Target, a bacterial HicA family toxin of a type II toxin-antitoxin system: MKLPRSLSGADLVAALKRLGYQQTRQAGSHVRMTLSFPRQAHLTVPLARAIPTGTLAALIKDAATHLDTTVEDVLSKIR

Starting antibody Fv: VH: EVQLLESGPELVRLGASVKVSCKASGYTFTDYTMYWVKQSHGKSLEWIGYIDTEDGVTSYNQKFKGKATLTVDKSSSTAFMHLNSLTSEDSAVYYCARLDYDSSTKYYEDYWGQGTSVTVSS VL: DIVMTQAAPSVPVTPGESVSISCRSSKSEFDTGVIMYWYWFLQRPGQSPQLLIYRDEPGTSGVPDRFSGSGSGTAFTLRISKVEAEDVGVYYCMQSGVNQMTFGGGTKLDVK

Predicted starting complex, target first:
């Protein structure tokens, strides 16, 4: 997959909210995101100025699975 | 053997409150969102809201904000819906439901309570 | 909110015939930019609703092959081939998306 060169935690949280996640709590430098449609699922997003590429890739893959969609579709909603 | 067992029928007066329970069994309660749906006699289904059973996060149909309050008790694997300030328009059958992928079957599956009839009388 | 419309309140059918039930959304996924999930439920007389179709696929492993769903844009169709007497009931379409769930008004399948 082709990832953005860098993405902040805040930007990813905003994108996930557009995809249907809700922010449920913040624990230090991490934010818990909760999805209820199409399934109950959770993600933990680091509030870094730039999320490490490996972490970003894993979060996007997990989001695509939770949302029952493609990685490409999730990426299109982030950019 | 997933079951959602709702509390029994309620006959209540105008202006009173009612609390409907939904006891879950046969699965890990905190893995699945609980949905609540209203069906007035002879009418379509209408969602009320839902609650994330792990985090307690709720979302409500705007029509039911202030009317319905959703809660869970993890220790008893039970979801609750509280309706306040009842009017005749609240007379309906109320369902709890689980709608989600089952990771083992890989089908999107549903389980519904048997429905709780609420009748609001003057 | 997205409104789901089932224009036909009832459809009469003879066992062995095929039937299509239509549902239309007020907006498409392309209009909103929000992922939309669609469903078909059957409610038989005196029973709770039962999922038949999630998007284009059976909702449970027990749904007969004669039920199929399709959807594009704002138009969604449930097709029942070779209707059986047990298929009587009210069919509801539903959509879910970002924190919303909306049912259609229902279509009664009147099996003669």
């Amino acid at each position: 997959m082709k990832l953005p060169r860098s993405l902040s935690g805040a930007d990813l949280v905003a994108a996930l909210k557009r995809l249907g996640y809700q922010q449920t709590r913040q624990a230090g430098s991490h934010v818990r995101m909760t999805l209820s449609f199409p399934r109950q699922a959770h993600l933990t997003v680091p509030l870094a100025r730039a999320i490490p590429t490996g972490t970003l890739a894993a979060l996007i893959k997990d989001a695509a699975t939770h949302l029952d969609t493609t990685v490409e579709d999730v990426l299109s909603k982030i950019r | 053997e997933v079951q959602l067992l709702e509390s029994g029928p309620e006959l209540v007066r105008l202006g009173a409150s009612v609390k409907v329970s939904c006891k879950a069994s046969g699965y890990t309660f905190t893995d699945y969102t609980m949905y609540w749906v209203k069906q007035s006699h002879g009418k379509s289904l209408e969602w009320i809201g839902y609650i994330d059973t792990e985090d307690g996060v709720t979302s409500y149909n705007q029509k039911f904000k202030g009317k319905a309050t959703l809660t869970v008790d993890k220790s008893s694997s039970t979801a609750f819906m509280h309706l306040n300030s009842l009017t005749s328009e609240d007379s309906a059958v109320y369902y709890c439901a689980r709608l989600d992928y089952d990771s083992s079957t890989k089908y999107y599956e549903d389980y519904w309570g048997q429905g709780t009839s609420v009748t609001v009388s003057s | 909110d997205i409104v789901m419309t089932q224009a036909a309140p009832s459809v009469p059918v003879t066992p062995g015939e095929s039937v299509s039930i239509s549902c239309r959304s007020s907006k498409s996924e392309f209009d909103t930019g929000v992922i939309m999930y669609w469903y078909w439920f059957l409610q038989r007389p005196g029973q709770s609703p039962q999922l038949l179709i999630y998007r284009d696929e059976p909702g449970t492993s027990g749904v007969p092959d004669r039920f199929s769903g399709s959807g594009s844009g704002t138009a969604f169709t449930l097709r029942i081939s070779k209707v059986e007497a047990e298929d009587v009931g009210v069919y509801y379409c539903m959509q879910s998306g970002v924190n919303q769930m909306t049912f259609g008004g229902g279509t009664k399948l009147d099996v003669k």

The site centres on a target loop running from Ser36 to Gln40. Strand residues Gln22, Thr24, Arg32 and Thr34 extend it toward VH, while Leu19, Leu67, Asp68 and Lys77 lie mainly toward VL. Binder residues carry the prefix VH or VL, unprefixed residues belong to the target, and numbering is sequential along each chain. All structures and effects on binding are computed predictions, not measurements. Each mutant is compared with the working design, the best obtained up to that point.

## Mutant 1

Were the starting binder to take on VH p.Asp52Ile/p.Tyr101Leu, the predicted result would be a large improvement in binding. VH Ile52 gives up the aspartate's hydrogen bond to His42 and rests against Thr24 and Thr34, whose methyl groups may suit a nonpolar neighbour. VH Leu101 loses the tyrosine's bond to Asp68, but its backbone now bonds to Pro38 and Arg39. Both substitutions are carried forward, their separate contributions unknown.

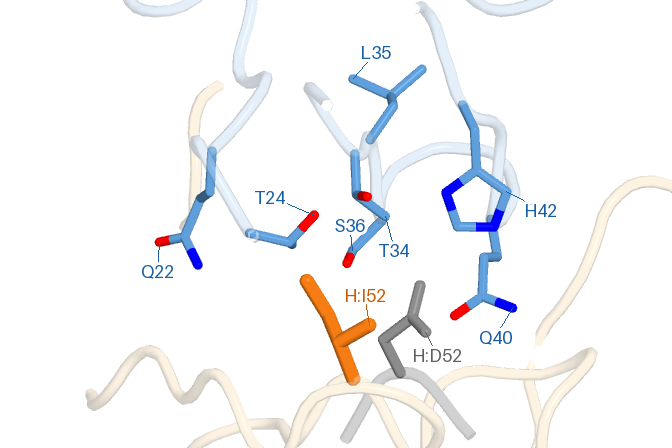
VH p.Asp52Ile, with the old side chain gray, the new one orange and target residues, including Thr24, Thr34 and His42, blue. Here and below, any dashes link polar atoms that lie close in one sampled model; the discussion ignores those that don't recur across predictions.

## Mutant 2

Binding is assessed for VH p.Tyr50Leu/p.Tyr108Met with VL p.Trp38Arg/p.Val98Ala; this mutant is predicted to bind more strongly than the working design. VH Leu50 keeps the contacts with Ser36 and Phe37, and VH Met108 stays on Pro38 without the former hydrogen bond. VL Arg38 has no stable target contact. VL Ala98 withdraws from Leu19, perhaps letting neighbouring VL Asn99 make its new contacts with Gly20 and Gln22. All four substitutions are retained.

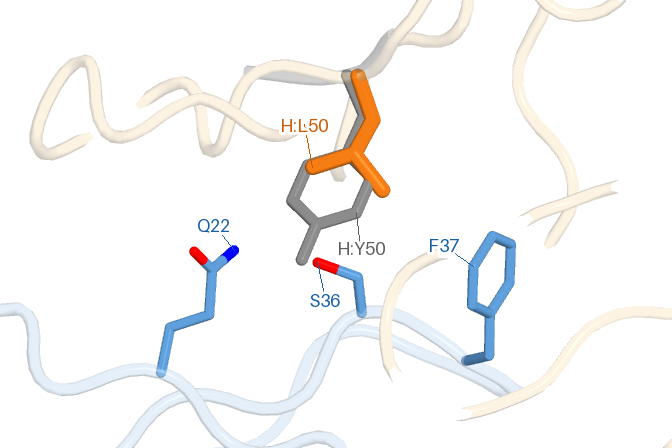
VH p.Tyr50Leu beside target Gln22, Ser36 and Phe37.

## Mutant 3

Applied to the working design, VL p.Glu29Leu/p.Ser96Arg/p.Asn99Thr is predicted to be highly detrimental to binding. VL Leu29 cannot keep the salt bridge to Lys77, and VL Thr99 lets go of Gly20 and Gln22. VL Arg96 gains a hydrogen bond to Ser36, but VH Tyr35 and VH Leu50 both lose Phe37, suggesting that the long side chain crowds that ring.

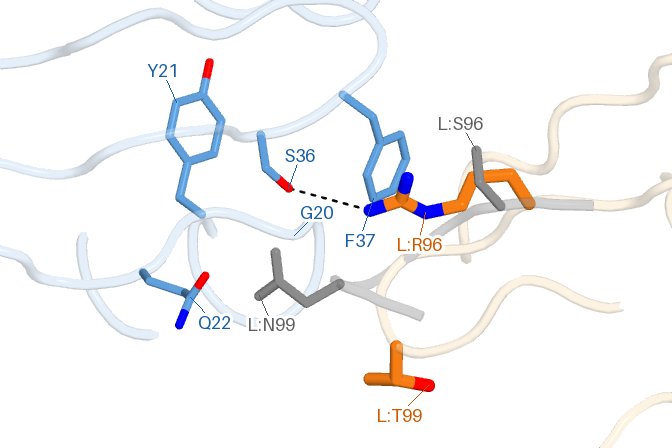
VL p.Ser96Arg/p.Asn99Thr with target Gly20, Gln22, Ser36 and Phe37.

## Mutant 4

Bearing VH p.Asp100Asn and VL p.Gly33Thr/p.Tyr37Phe, the binder is expected to bind more strongly. VH Asn100 lies against Arg39 and bonds to the Gln40 backbone, where the aspartate only grazes the loop. VL Phe37 forgoes the hydroxyl's bond to the Leu67 backbone but adds target Phe37 to its contacts with Pro38 and Leu67, plausibly consolidating a hydrophobic cluster. VL Thr33 makes no persistent contact. All three substitutions enter the working design.

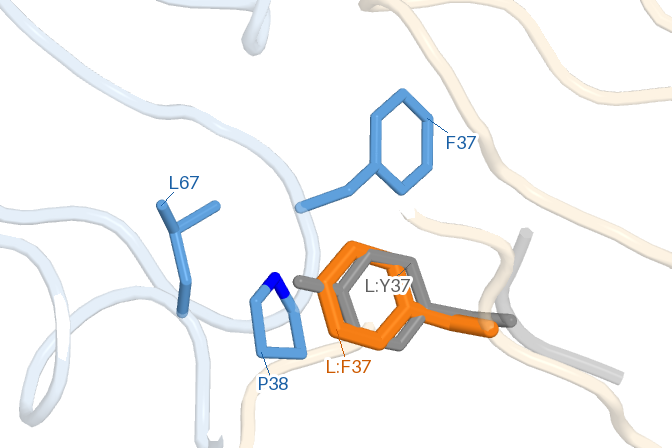
VL p.Tyr37Phe among target Phe37, Pro38 and Leu67.

## Mutant 5

Were the binder to acquire VH p.Tyr35Leu and VL p.Val34Arg, predicted binding would be about the same. VH Leu35 still touches Phe37 but cannot bond to the Ser36 backbone, so that bond appears dispensable here. VL Arg34, like the valine, only brushes Lys77. The working design is unchanged.

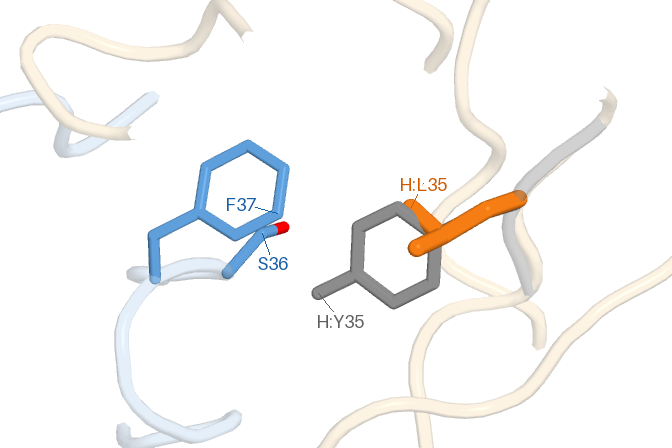
VH p.Tyr35Leu next to target Ser36 and Phe37.

## Mutant 6

Assessed for binding, VH p.Glu54Ser/p.Val57Ala with VL p.Thr32Ser/p.Phe37Tyr is predicted to be weaker than the working design. The shorter VH side chains give up the Arg32 salt bridge and most of the contact with Gln22 and Thr24. VL Ser32 remains peripheral. VL Tyr37 restores the bond to the Leu67 backbone, apparently without offsetting these losses.

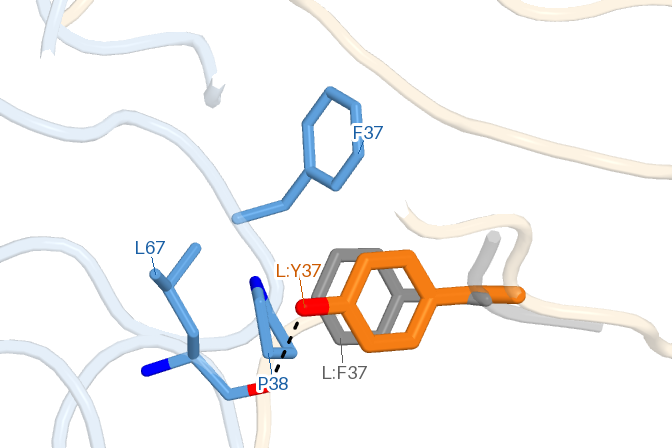
VL p.Phe37Tyr with target Phe37, Pro38 and Leu67.

## Mutant 7

Applied together, VH p.Leu101Tyr and VL p.Ser96Asp are predicted to impair binding severely. VH Tyr101 keeps the backbone bond with Pro38 but loses both the packing and the hydrogen bond with Arg39. VL Asp96 still meets Phe37, placing a charge against a nonpolar ring, which is probably costly. That ring also loses contact with VH Leu50 and VL Phe37.

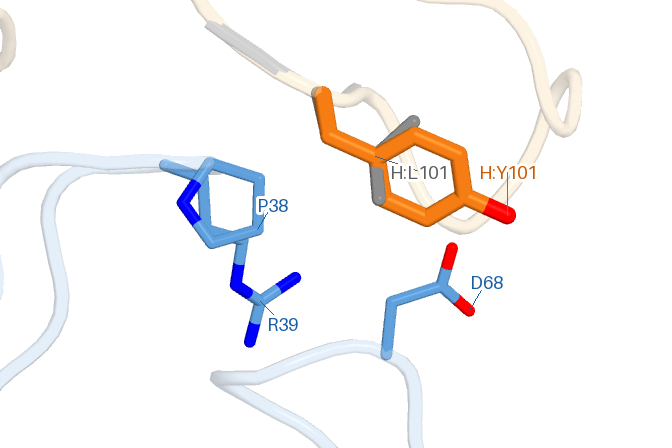
VH p.Leu101Tyr beside target Pro38, Arg39 and Asp68.

## Mutant 8

Bearing VL p.Ser96Asn/p.Asn99Arg, the binder is modelled as binding less strongly. VL Asn96 remains on Phe37, while VL Arg99 trades contact with Gly20 for a bond to the Tyr21 backbone. These local changes do not clearly explain the decline, although VH Met108 and VL Tyr54 both stop packing against Pro38.

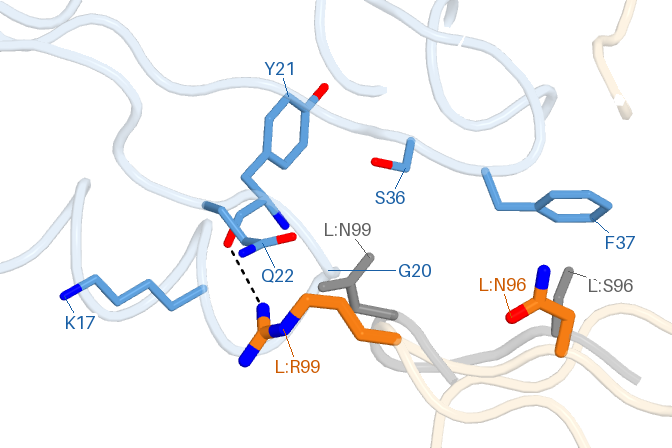
VL p.Ser96Asn/p.Asn99Arg near target Gly20, Tyr21, Gln22 and Phe37.

## Mutant 9

Were the binder to take on VH p.Tyr35Ser/p.Ile52Leu and VL p.Ile35Leu/p.Ala98Val, a large loss of binding would be expected. VH Ser35 scarcely reaches Phe37 and no longer bonds to Ser36. VH Leu52 leaves Gln22 and Thr24, and VL Leu35 leaves Leu67, although VL Val98 regains Leu19. VH Thr33 also loses its bonds to Ser36 and Gln40, suggesting a poorly seated central loop.

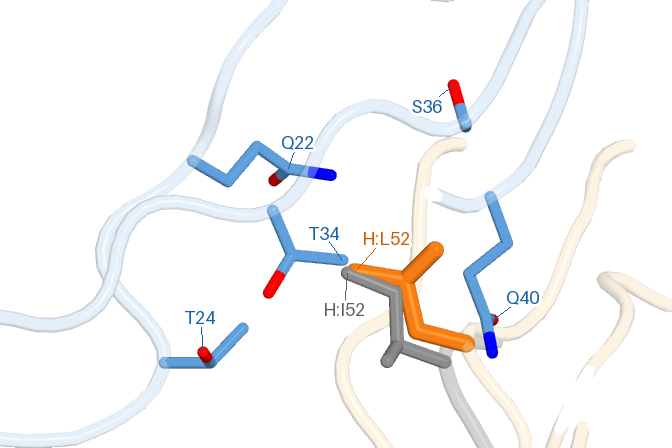
VH p.Ile52Leu with target Gln22, Thr24, Thr34 and Ser36.

## Mutant 10

Binding is assessed for VH p.Asp31His/p.Thr33Leu; the computed interaction is weaker than that of the working design. VH His31 preserves the bond to Gln40, which uses the binder's backbone. VH Leu33 lacks the hydroxyl that bonds to Ser36 and Gln40, and nearby VH Tyr35 disengages from the loop. Loss of the threonine is thus the likelier cause, though it is not isolated.

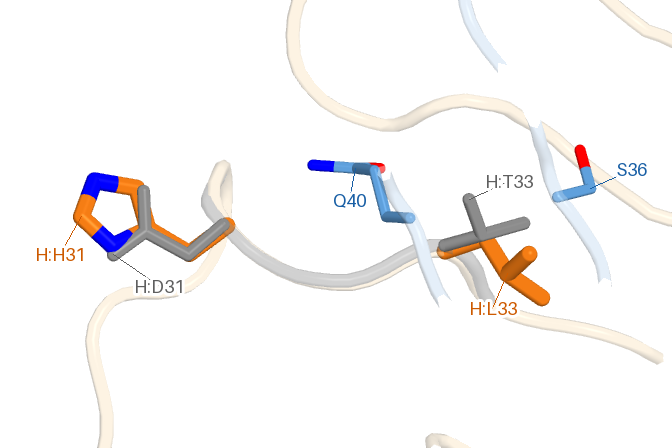
VH p.Asp31His/p.Thr33Leu beside target Ser36 and Gln40.

## Mutant 11

Applied to this binder, VH p.Tyr35Lys/p.Leu50Pro/p.Leu101Ile/p.Asp102Thr is predicted to be detrimental to binding. VH Lys35 reproduces the tyrosine's contacts, albeit with a charged side chain near Phe37, and VH Thr102 stays marginal. VH Pro50 shifts from Phe37 to Ser36, while VH Ile101 loses its backbone bond to Arg39. Together these changes may loosen the hold on the loop.

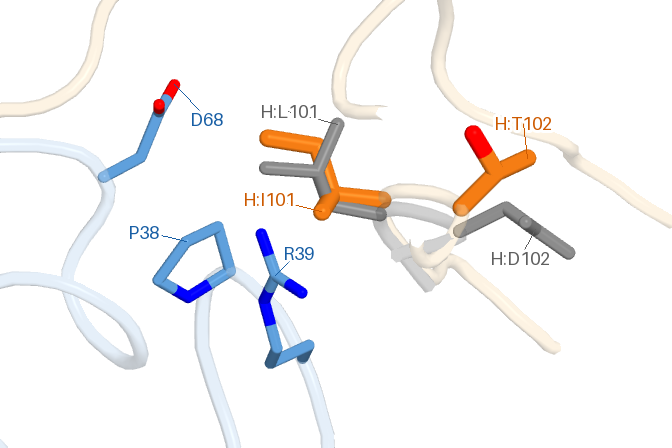
VH p.Leu101Ile/p.Asp102Thr with target Pro38, Arg39 and Asp68.

## Mutant 12

Bearing VH p.Thr33Ser/p.Ile52Thr/p.Asp55Tyr, the binder is predicted to bind much less strongly. VH Ser33 bonds only to the Ser36 backbone and releases Gln40, so a hydroxyl alone may not suffice. VH Thr52 leaves Gln22 and Thr24 for Ser36 and Gln40. VH Tyr55 gains a hydrogen bond to Arg32, but the salt bridge from VH Glu54 to that arginine disappears.

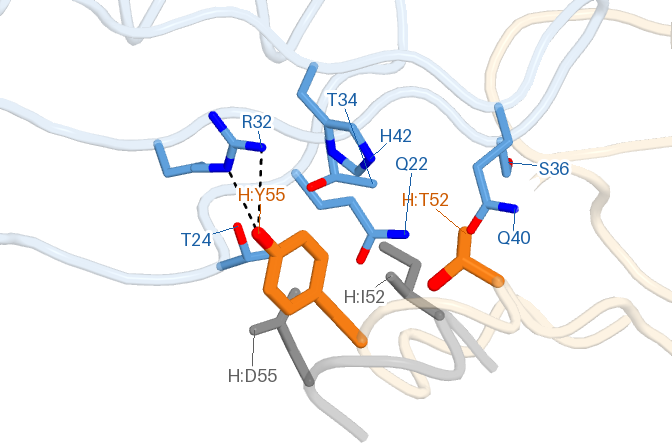
VH p.Ile52Thr/p.Asp55Tyr near target Thr24, Arg32, Thr34 and His42.

## Mutant 13

Were the binder to acquire VH p.Asp31Glu/p.Ser103Asn and VL p.Arg55Lys, essentially no change in binding would be expected. VH Glu31 keeps its backbone bond to Gln40, and VL Lys55 keeps both the salt bridge and the hydrogen bond to Asp68, as befits charge-conserving exchanges. A new bond from VH Asn103 to Arg39 brings no evident net benefit, and the substitutions are not retained.

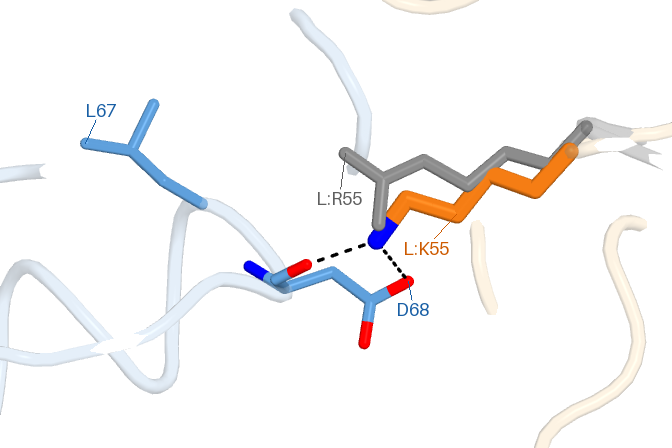
VL p.Arg55Lys beside target Leu67 and Asp68.

## Mutant 14

Assessed against the working design, VH p.Asp31Asn/p.Leu50Phe with VL p.Phe37Arg/p.Arg55Lys has lower predicted affinity. VH Asn31 and VL Lys55 preserve the existing interactions. VH Phe50, however, moves off Phe37 toward Gln22 and Ser36, while VL Arg37 loses Leu67 and brings charge into a nonpolar patch. Disruption of that patch is a plausible explanation.

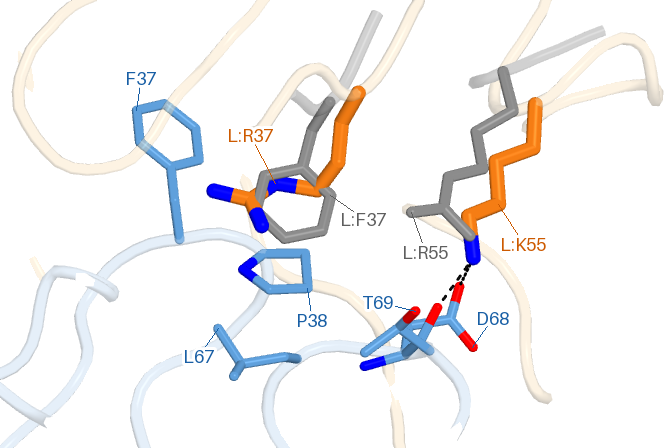
VL p.Phe37Arg/p.Arg55Lys with target Phe37, Pro38, Leu67 and Asp68.

## Mutant 15

Applied jointly, VH p.Leu101Phe and VL p.Phe37Ser/p.Ser96Tyr are predicted to weaken binding. VH Phe101 loses Arg39, as tyrosine does in mutant 7, suggesting that a ring fits less well than leucine. The small VL Ser37 no longer reaches Pro38 or Leu67. VL Tyr96 keeps contact with Phe37, but VH Leu50 loses it.

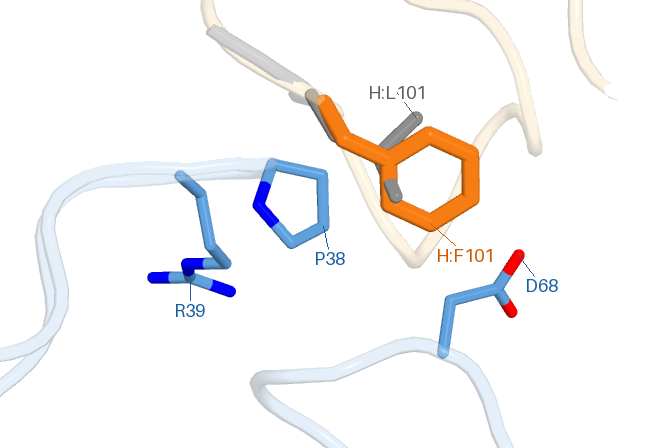
VH p.Leu101Phe next to target Pro38, Arg39 and Asp68.

## Mutant 16

Bearing VH p.Asp31His/p.Leu50Val/p.Val57Ile and VL p.Phe37Asp, the binder is expected to bind far less strongly. Its placement on the target is too uncertain for new contacts to be assigned. In the working design, VL Phe37 lies against target Phe37, Pro38 and Leu67, where a carboxylate would probably be poorly tolerated.

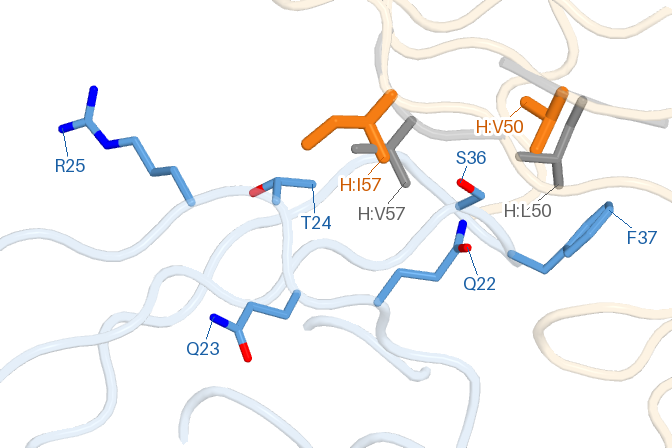
VH p.Leu50Val/p.Val57Ile, superposed on the working design's pose, with target Gln22, Thr24, Ser36 and Phe37.

## Mutant 17

Were the binder to take on VH p.Thr33Leu/p.Ser103Lys and VL p.Tyr54His/p.Ser96Val, predicted binding would fall sharply. VH Leu33 touches Ser36 and Gln40 but bonds to neither, and VL His54 loses both Pro38 and the hydrogen bond to Asp68. VL Val96 stays on Phe37. New contact between VH Lys103 and Arg39 brings like charges together and seems unlikely to compensate.

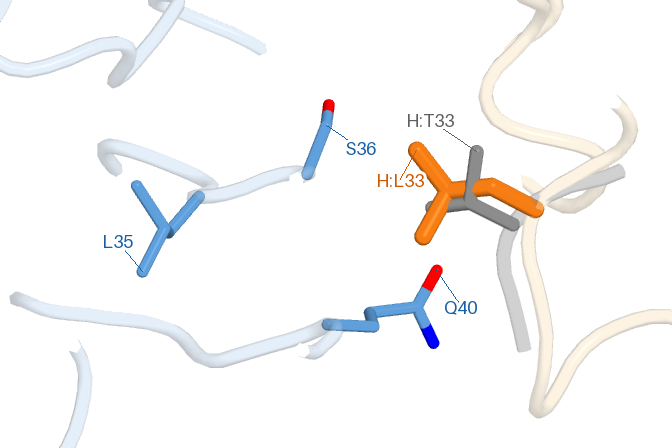
VH p.Thr33Leu with target Leu35, Ser36 and Gln40.

## Mutant 18

Binding is assessed for VH p.Thr30Ile/p.Glu54Leu with VL p.Tyr39His/p.Tyr54Pro; this mutant is predicted to bind far more weakly than the working design. No reliable binding geometry emerges, so only the former contacts offer clues. VH Leu54 cannot form the Arg32 salt bridge, and VL Pro54 removes the hydroxyl that bonds to Asp68 and might distort the framework.

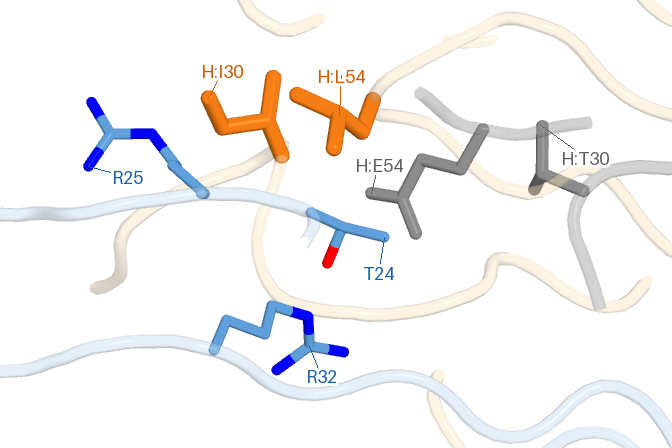
VH p.Thr30Ile/p.Glu54Leu with target Thr24, Arg25 and Arg32.

## Resulting design and target preferences

The best design is mutant 4, which is predicted to bind far better than the starting Fv and has a confidently modelled interface. It accumulates VH p.Tyr50Leu/p.Asp52Ile/p.Asp100Asn/p.Tyr101Leu/p.Tyr108Met and VL p.Gly33Thr/p.Tyr37Phe/p.Trp38Arg/p.Val98Ala.

Final sequence: VH: EVQLLESGPELVRLGASVKVSCKASGYTFTDYTMYWVKQSHGKSLEWIGLIITEDGVTSYNQKFKGKATLTVDKSSSTAFMHLNSLTSEDSAVYYCARLNLDSSTKYMEDYWGQGTSVTVSS VL: DIVMTQAAPSVPVTPGESVSISCRSSKSEFDTTVIMFRYWFLQRPGQSPQLLIYRDEPGTSGVPDRFSGSGSGTAFTLRISKVEAEDVGVYYCMQSGANQMTFGGGTKLDVK

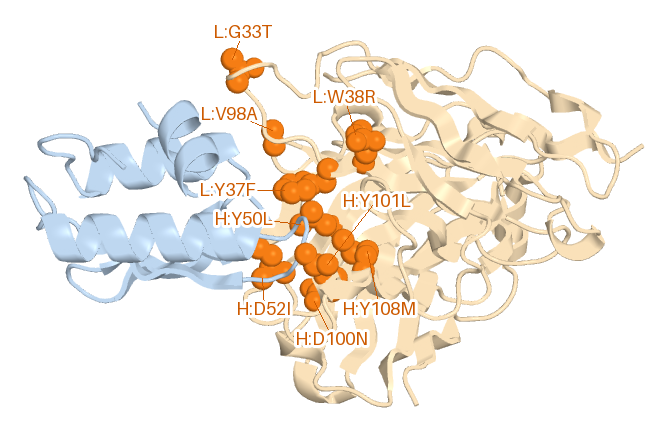
The whole final complex, with the target pale blue, the binder pale orange and side chains that differ from the start as orange spheres.

Because every mutant combines substitutions, preferences at single positions are inferences. The predictions favor a largely nonpolar enclosure for target Phe37, Pro38 and Leu67, built from VH Leu50, VH Leu101, VH Met108, VL Ile35 and VL Phe37. Tyrosine or leucine serves at VH position 35. VL position 96 appears to need a small residue, since every mutant replacing its serine with something larger fares worse.

Around this core, the predictions favor VH Thr33 and VH Asn100 as hydrogen-bonding partners for the loop, and the branched, nonpolar VH Ile52 and VH Val57 against the strands. Charge is favored where it meets a complement: VH Glu54 opposite Arg32, and arginine or lysine at VL position 55 opposite Asp68, supported by VL Tyr54. VH position 31 bonds through its backbone and appears more permissive.

The changes to avoid, on these predictions, are charged or very small residues at VL position 37, added bulk or charge at VL position 96, aromatic rings at VH position 101, and replacement of VH Thr33, VH Ile52, VH Glu54 or VL Tyr54.